The target is an RNase H-like HicB family nuclease from Glycomyces, possibly just one domain of the protein. The site spans several strands, the loops around them and a neighbouring helix, and the binder is a nanobody (VHH).

Target sequence: MKAYTAIVGPKDGEWFPVEVPEVPGVFTQGRDLAEVEEMAREAVSLMTDIPIAEVAIRIEDHRYQAA

Starting nanobody: QVQLVETGGGLVQPGGSLRLSCTASGFSVISSLMNWVRQAPGKGLEWLSGIFGVLANTYYADSVKGRFTISRDNAKNTLYLQMNSLQPDDTAVYFCAKAAPGPIVQAGDLATLGYWGQGTQVTVSS

Predicted starting complex, target first:
């Protein structure tokens, strides 16, 4: 199991922006934290070829912080 | 009502510097991949640089690395492009652009840019 960080920022419309710093240059989004985790896991699996079941996501929540 | 307005273009001599600004409204610049793109006369669009997220990670096309610097001021909701060592082939209309939501967005992918400013002309000439 390899662990990755999903950094979740303030909402843009209905979407929370997500970046995974361990996979540079790839971003995704989700409408809630459950979707964020799912989208981050899928994005990591796609970009690294690691099976999705082996991707662990740790959410770092910045949804309500000014930059 | 996403709006992007570029300012700071103009005429500059070769070797000179110029700073472009892009003021955003209707969204926060921290919440999206923000980009600079240019279009030289008779040419297609060229992605130059992007900045994303609470960490403000930056990305550059190879053609401008070391000469151009992207930055932003979150309190002013404004994006900047510092351009140094300008040459005549940097002459172009420069656009600020915002990524639209999508399943996966990669820096440098022009197809993901859904909102554009009107552009500001930069002319490098003696």
């Amino acid at each position: 199991m390899k662990a990755y960080t999903a950094i979740v920022g303030p909402k843009d419309g209905e979407w929370f922006p997500v970046e995974v710093p361990e996979v540079p240059g790839v971003f995704t989004q989700g409408r809630d934290l459950a979707e964020v985790e799912e989208m981050a896991r899928e994005a990591v699996s796609l970009m690294t070829d690691i099976p999705i079941a082996e991707v662990a996501i740790r959410i770092e929540d910045h949804r309500y912080q000014a930059a | 009502q996403v709006q992007l307005v570029e300012t700071g273009g103009g005429l500059v001599q070769p070797g000179g510097s110029l700073r472009l600004s892009c003021t955003a409204s209707g969204f926060s610049v921290i919440s999206s991949l923000m980009n600079w793109v240019r279009q030289a006369p008779g040419k297609g669009l060229e992605w130059l640089s992007g900045i994303f997220g609470v960490l403000a990670n930056t990305y550059y096309a190879d053609s401008v690395k070391g000469r151009f610097t992207i930055s932003r001021d979150n309190a002013k909701n404004t994006l900047y492009l510092q351009m140094n060592s300008l040459q005549p082939d940097d002459t172009a209309v420069y656009f600020c652009a915002k990524a639209a939501p999508g399943p996966i967005v990669q820096a440098g992918d022009l197809a993901t840019l859904g909102y554009w400013g009107q552009g500001t002309q930069v002319t490098v000439s003696s």

Everything said here about structures and binding comes from computed predictions, not from measurements. Numbering runs sequentially along each chain, without an antibody scheme.

At the start, CDR1 lies by target Pro10 and Asp12, and CDR2 covers target Glu19 and Phe27. CDR3 hydrogen bonds through its backbone along target Gly25 to Gln29 and reaches the helix. Each mutant changes the running best, initially the starting nanobody, and is compared with it.

## Mutant 1: position 30

Ile30 to Asp puts a charge in CDR1, where the isoleucine rests against target Ala67. Predicted binding is weaker. The complex has no reliable pose, so new contacts cannot be read, but a carboxylate is probably a poor partner for alanine's methyl group.

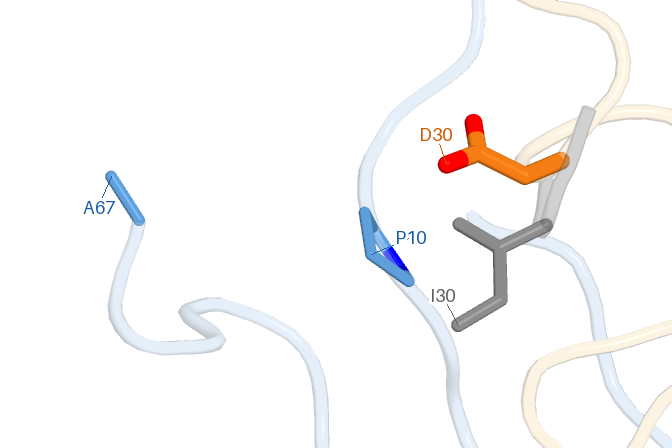
Ile30 to Asp near target Pro10 and Ala67, with the old side chain gray, the new one orange and target residues blue. Each close-up shows one of several predicted models, with close polar atoms joined by dashes; the text follows the consensus of the predictions, so the two can differ.

## Mutant 2: position 105

Val105 to Gly removes a CDR3 side chain that leans on target Phe27, at a point where their backbones also hydrogen bond. The predicted effect is about neutral, and the running best stays. Glycine loses the packing but retains the bond, suggesting that the backbone matters more here.

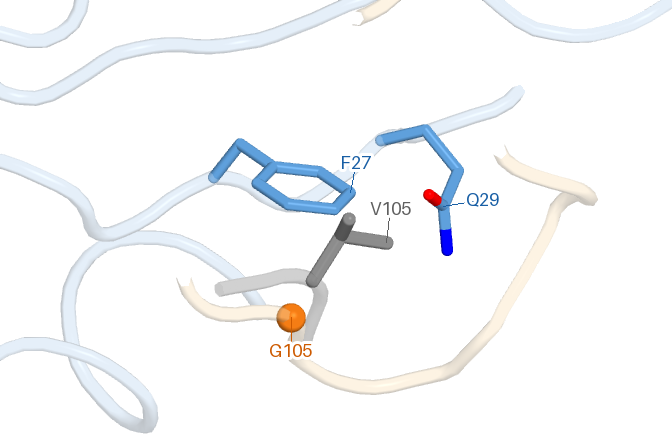
Val105 to Gly beside target Phe27 and Gln29.

## Mutant 3: position 52

Phe52 to Ser replaces a CDR2 ring that lies across target Pro17, Val18, Glu19 and Phe27. Predicted binding is much stronger, and this becomes the running best.

The serine hydrogen bonds to target Glu19 and still touches Phe27. Nearby, binder Val54 gains contact with target Ile7, binder Leu55 reaches target Pro21, and binder Tyr59 bonds to the backbone of target Gly25. A small hydroxyl likely suits the glutamate better than a bulky hydrophobic ring, and lets the loop settle closer.

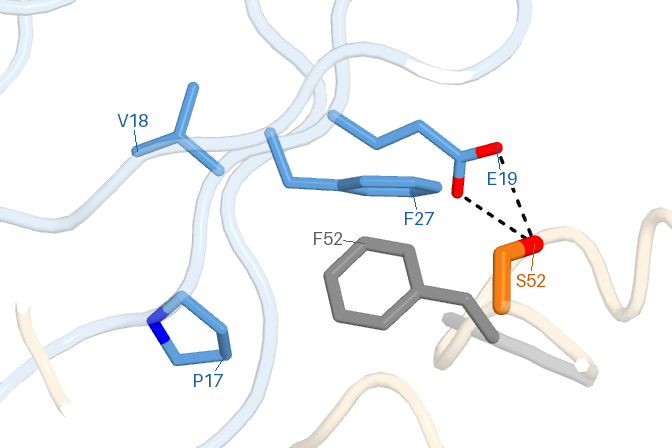
Phe52 to Ser among target Pro17, Val18, Glu19 and Phe27.

## Mutant 4: positions 31 and 104

Ser31 to Ile comes with Ile104 to Val. In CDR1, the serine hydrogen bonds to the backbone of target Pro10 and touches Asp12, while in CDR3, Ile104 sits on target helix residues Ala43 and Leu46. The predicted effect is strongly negative. No dependable pose emerges. Losing the hydroxyl or shortening the helix contact could each be responsible.

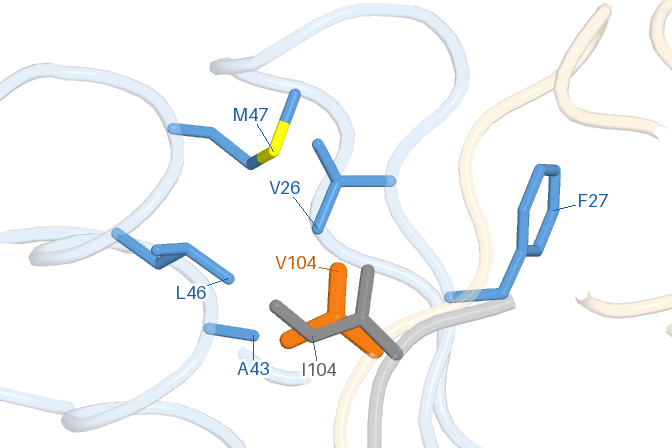
Ile104 to Val with target Val26, Phe27, Ala43, Leu46 and Met47.

## Mutant 5: position 59

Tyr59 to Val takes away a CDR2 ring that covers target Gly25 and Phe27 and bonds to the glycine's backbone. Predicted binding is far weaker, and the nanobody cannot be placed with confidence. Valine is probably too short to cover this patch.

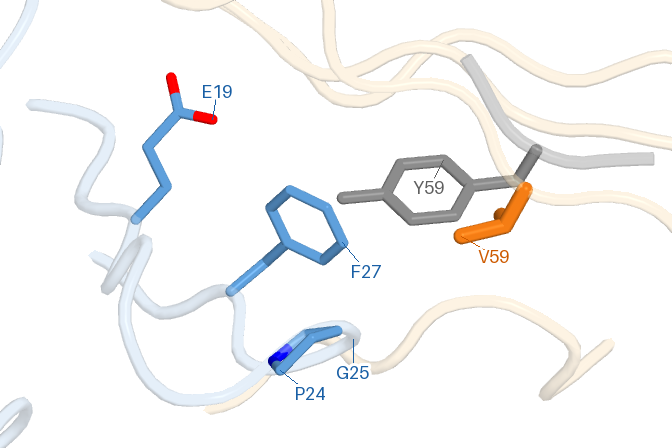
Tyr59 to Val near target Glu19, Pro24, Gly25 and Phe27.

## Mutant 6: position 105

Val105 to Leu lengthens the side chain lying against target Phe27. Predicted binding is essentially unchanged, so valine stays. Leucine preserves both the packing and the backbone bond. Together with the glycine result, this suggests that side-chain size matters little here.

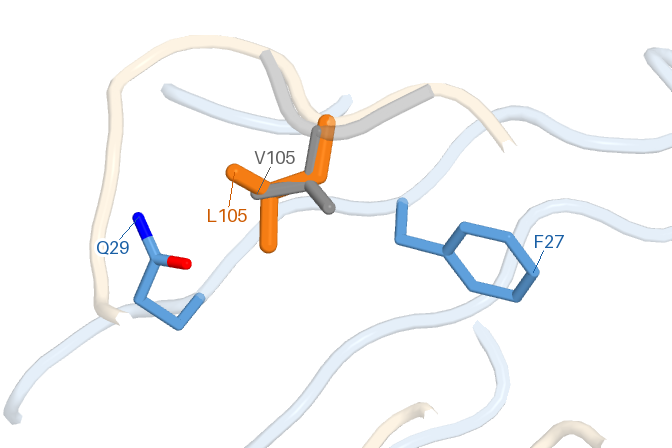
Val105 to Leu beside target Phe27 and Gln29.

## Mutant 7: position 31

Ser31 to Ala deletes only the hydroxyl from the residue that bonds to target Pro10 and touches Asp12. The predicted effect is negative. Alanine merely grazes target Pro10, Lys11, Asp12 and Pro17, so the missing hydrogen bond is the likely cost.

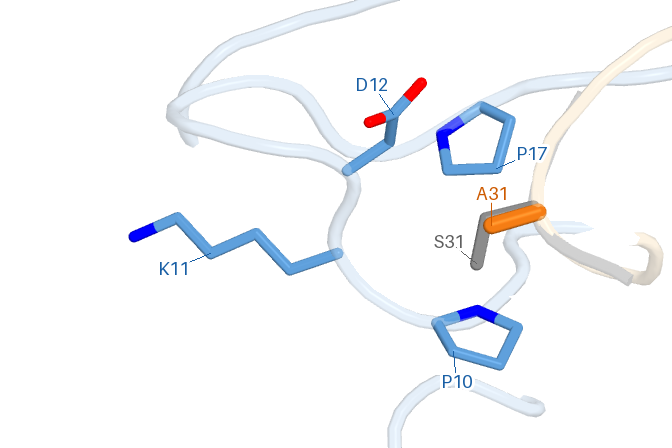
Ser31 to Ala facing target Pro10, Lys11, Asp12 and Pro17.

## Mutant 8: position 31

Ser31 to Met puts a long, flexible side chain in the same spot by target Pro10 and Asp12. Predicted binding is much weaker, with no trustworthy pose to inspect. Methionine cannot donate serine's hydrogen bond and probably crowds the loop too, which would explain why it fares worse than alanine.

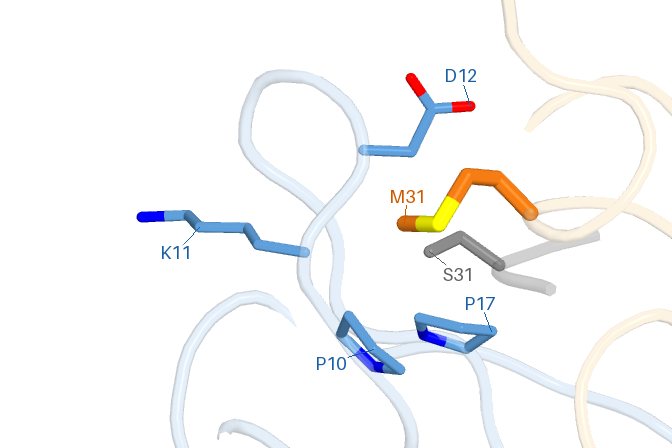
Ser31 to Met facing target Pro10, Lys11, Asp12 and Pro17.

## Mutant 9: positions 31, 55 and 103

This mutant combines Ser31 to Val, Leu55 to Lys and Pro103 to Trp. The serine bonds to target Pro10, the CDR2 leucine touches target Ile7, Glu19 and Pro21, and the CDR3 proline's backbone bonds to target Thr28. The net predicted effect is negative.

Valine touches target Pro10 and Asp12 without a hydrogen bond. Lysine keeps target Ile7 and forms a salt bridge with target Glu60, and the tryptophan's backbone bonds to target Gln29 instead. Among other shifts, binder Val54 leaves target Ile7 and binder Ile104 leaves target Leu46. The new contacts apparently do not offset the losses, though no single change can be blamed.

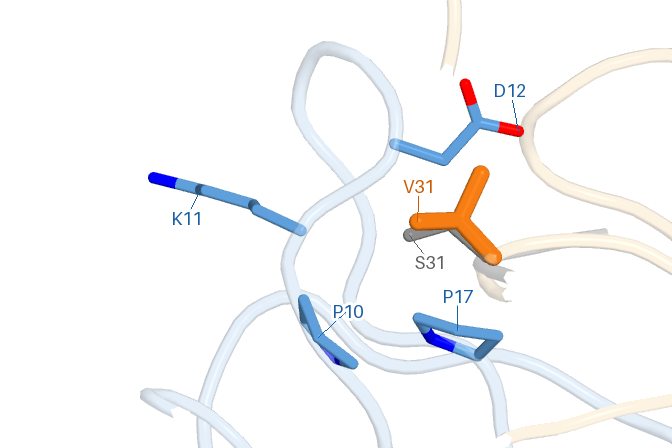
Ser31 to Val beside target Pro10, Lys11, Asp12 and Pro17.

## Mutant 10: positions 55 and 104

Leu55 to Gln and Ile104 to Gln make two hydrophobic residues polar. The first contacts target Ile7, Glu19 and Pro21, and the second target Ala43 and Leu46. Predicted binding comes out far weaker. Binder Gln55 loses target Pro21 and binder Gln104 only skims the helix, although CDR2 gains backbone bonds to target Glu19. Lost hydrophobic packing at either position is a plausible cause.

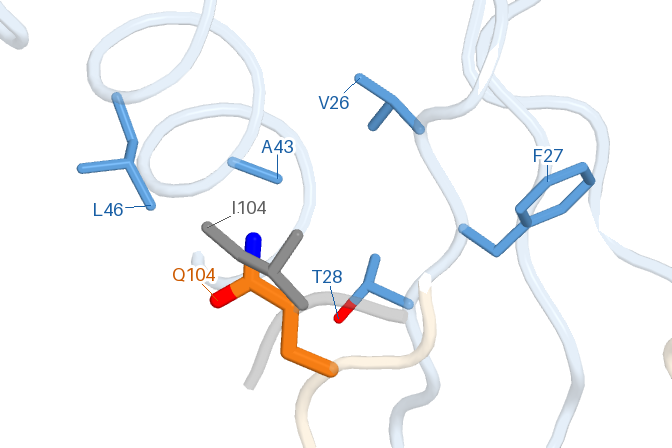
Ile104 to Gln with target Val26, Phe27, Thr28, Ala43 and Leu46.

## Mutant 11: positions 31 and 105

Ser31 to Asn alters the hydrogen bond partner of target Pro10, and Val105 to Ile enlarges the residue paired with target Phe27. The predicted effect is large and negative. Isoleucine keeps valine's contacts, but asparagine bonds to the backbone of target Lys11 instead, and binder Ile30 and Val54 lose packing. Given the tolerance at position 105, asparagine is the likelier cause, though it is not tested alone.

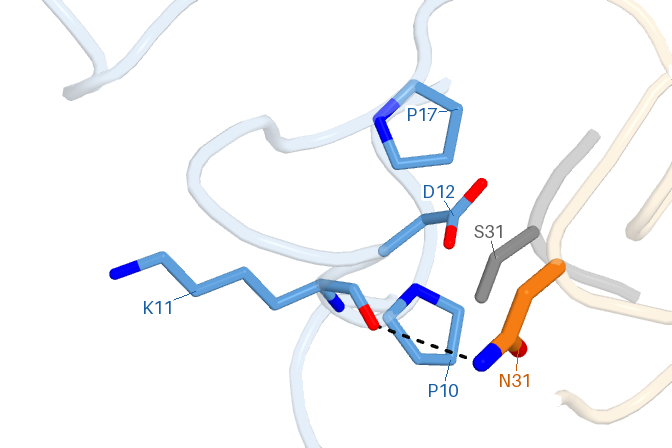
Ser31 to Asn beside target Pro10, Lys11, Asp12 and Pro17.

## Mutant 12: position 107

Ala107 to Tyr adds a ring to a CDR3 residue that touches target Gly25 and pairs with its backbone. Predicted binding is weaker. Tyrosine retains both contacts, but others rearrange: binder Ser52 loses target Phe27 and binder Tyr59 loses its bond to target Gly25, while new bonds form to target Lys11 and Glu19. The extra bulk may be nudging CDR2 aside.

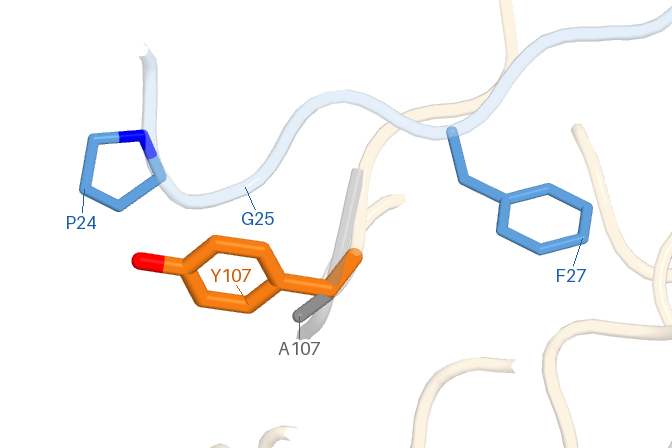
Ala107 to Tyr near target Pro24, Gly25 and Phe27.

## Mutant 13: position 54

Val54 to Thr swaps a methyl for a hydroxyl where CDR2 meets target Ile7 and His62. The predicted effect is strongly negative, and the binding pose becomes uncertain. The two side chains are similar in shape, so the likely problem is a polar group in a largely hydrophobic contact.

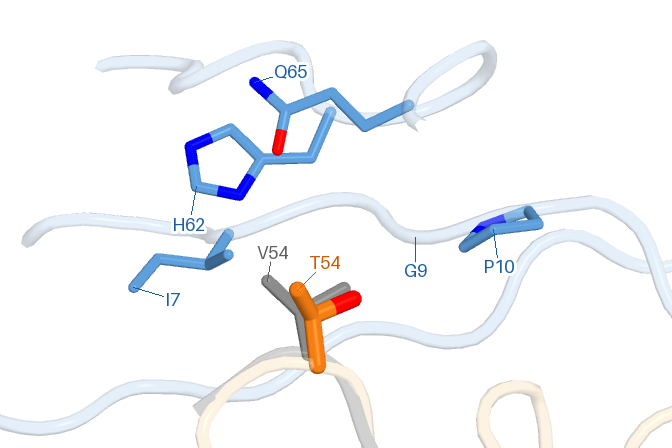
Val54 to Thr among target Ile7, Gly9, Pro10, His62 and Gln65.

## Mutant 14: positions 52, 57 and 104

Ser52 to Ala and Asn57 to Asp alter two CDR2 residues that hydrogen bond to target Glu19, while Ile104 to Arg replaces the contact with target Ala43 and Leu46. Predicted binding is much weaker.

Alanine keeps only target Phe27, and aspartate puts a negative charge next to target Glu19. Arginine makes a salt bridge with target Glu42 and a backbone bond to target Thr28, and CDR2 comes off target Ile7. Trading hydrogen bonds for repulsion probably hurts, but the three changes cannot be separated.

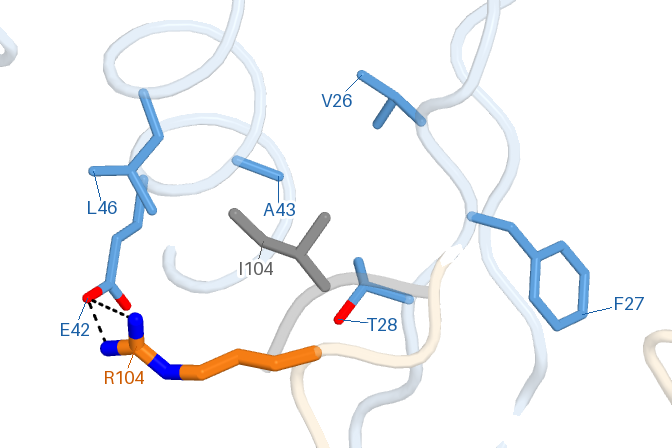
Ile104 to Arg with target Val26, Phe27, Thr28, Glu42, Ala43 and Leu46.

## Mutant 15: position 106

Gln106 to Asn shortens a CDR3 side chain resting on target Met47. The result is far weaker predicted binding. Asparagine hardly reaches target Gly25 or Met47, and target Glu19 switches from binder Asn57 to the CDR2 backbone. Lost reach is a reasonable explanation, although the contacts do not fully account for so large an effect.

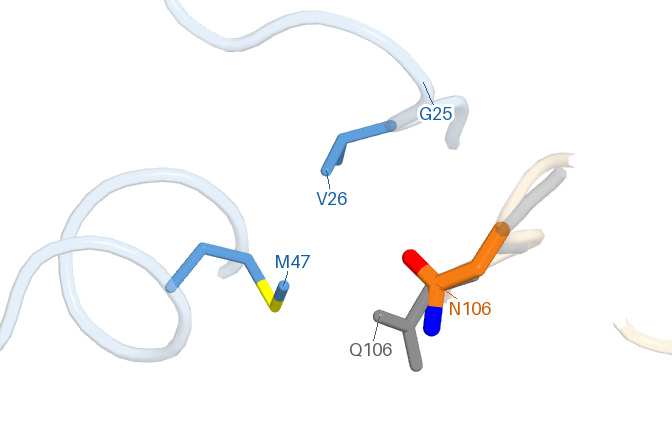
Gln106 to Asn near target Gly25, Val26 and Met47.

## Mutant 16: positions 28 and 103

Ser28 to Pro changes a CDR1 residue with no consistent target contact, and Pro103 to Gly changes the CDR3 residue whose backbone bonds to target Thr28. The predicted effect is positive, and both changes join Ser52 in the running best.

The new proline only brushes target Lys11, while glycine bonds to both target Thr28 and Gln29, taking over the latter from binder Gly102. Target Glu19 trades binder Asn57 for the backbones of binder Gly53 and Val54, and binder Ile104 loses target Leu46. Glycine may let CDR3 fit better, or proline may steady CDR1, but neither is tested alone.

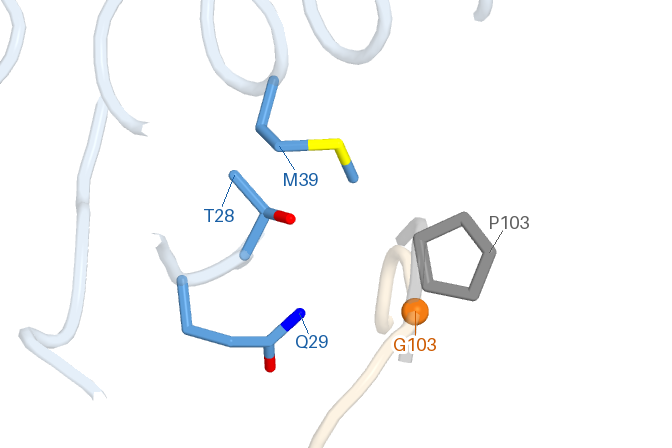
Pro103 to Gly beside target Thr28, Gln29 and Met39.

## Mutant 17: positions 54, 59 and 106

Val54 to Leu, Tyr59 to Phe and Gln106 to Leu come together. The valine touches target Ile7 and His62, the tyrosine covers target Gly25 and Phe27 and bonds to the former, and the glutamine lies on target Met47. Predicted binding is stronger, and all three are kept.

Binder Leu54 adds target Gly9 and Pro10, though binder Ile30 loses the latter. Binder Phe59 gives up the hydrogen bond but adds target Pro24, and binder Leu106 adds target Val26. Broader hydrophobic packing probably explains the gain, with each change's share unknown.

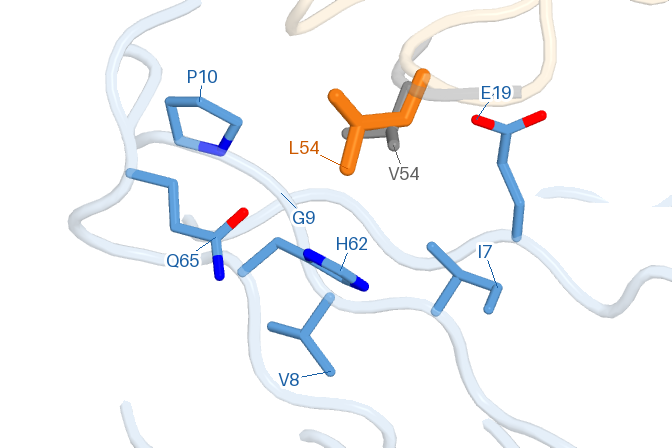
Val54 to Leu among target Ile7, Gly9, Pro10, Glu19 and His62.

## What the predictions favor

Mutant 17 is the overall best, with a confidently modelled interface and much stronger predicted binding than the start. It carries Ser28 to Pro, Phe52 to Ser, Val54 to Leu, Tyr59 to Phe, Pro103 to Gly and Gln106 to Leu.

Final nanobody: QVQLVETGGGLVQPGGSLRLSCTASGFPVISSLMNWVRQAPGKGLEWLSGISGLLANTFYADSVKGRFTISRDNAKNTLYLQMNSLQPDDTAVYFCAKAAPGGIVLAGDLATLGYWGQGTQVTVSS

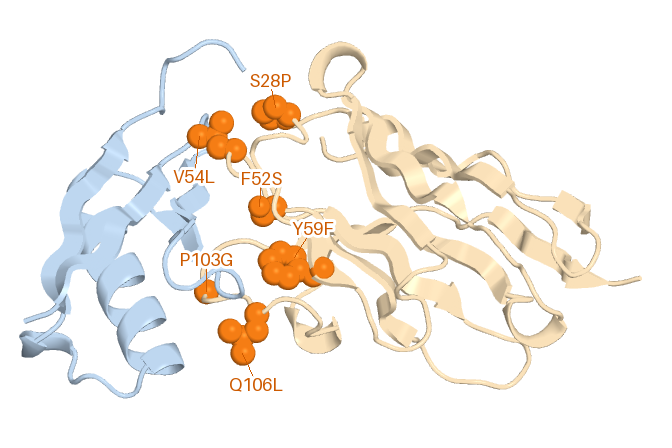
The final complex, with the target pale blue, the binder pale orange and side chains that differ from the start as orange spheres.

The predictions favor small hydrogen bond donors at two binder positions: Ser31 for the backbone of target Pro10, and Ser52 for target Glu19, which also accepts bonds from the CDR2 backbone. CDR3 runs along target Gly25 to Gln29 using the backbones of binder Gly103, Val105 and Ala107, with some freedom of side chain at 105. Binder Lys98 pairs with target Asp12 and binder Pro101 rests on target Trp15, though neither is varied.

Around those bonds, the favored side chains are hydrophobic and long enough to reach: leucines at 54 and 55 by target Ile7, an aromatic ring at 59 over target Gly25 and Phe27, isoleucine at 104 on the helix, and leucine at 106 against target Met47.

The predictions argue against bulk at binder positions 31, 52 and 107, shortening at 59 and 106, threonine at 54 and aspartate at 30. With less certainty, since the evidence comes from combined changes, they also disfavor polar replacements at 55 and 104 and a negative charge beside target Glu19.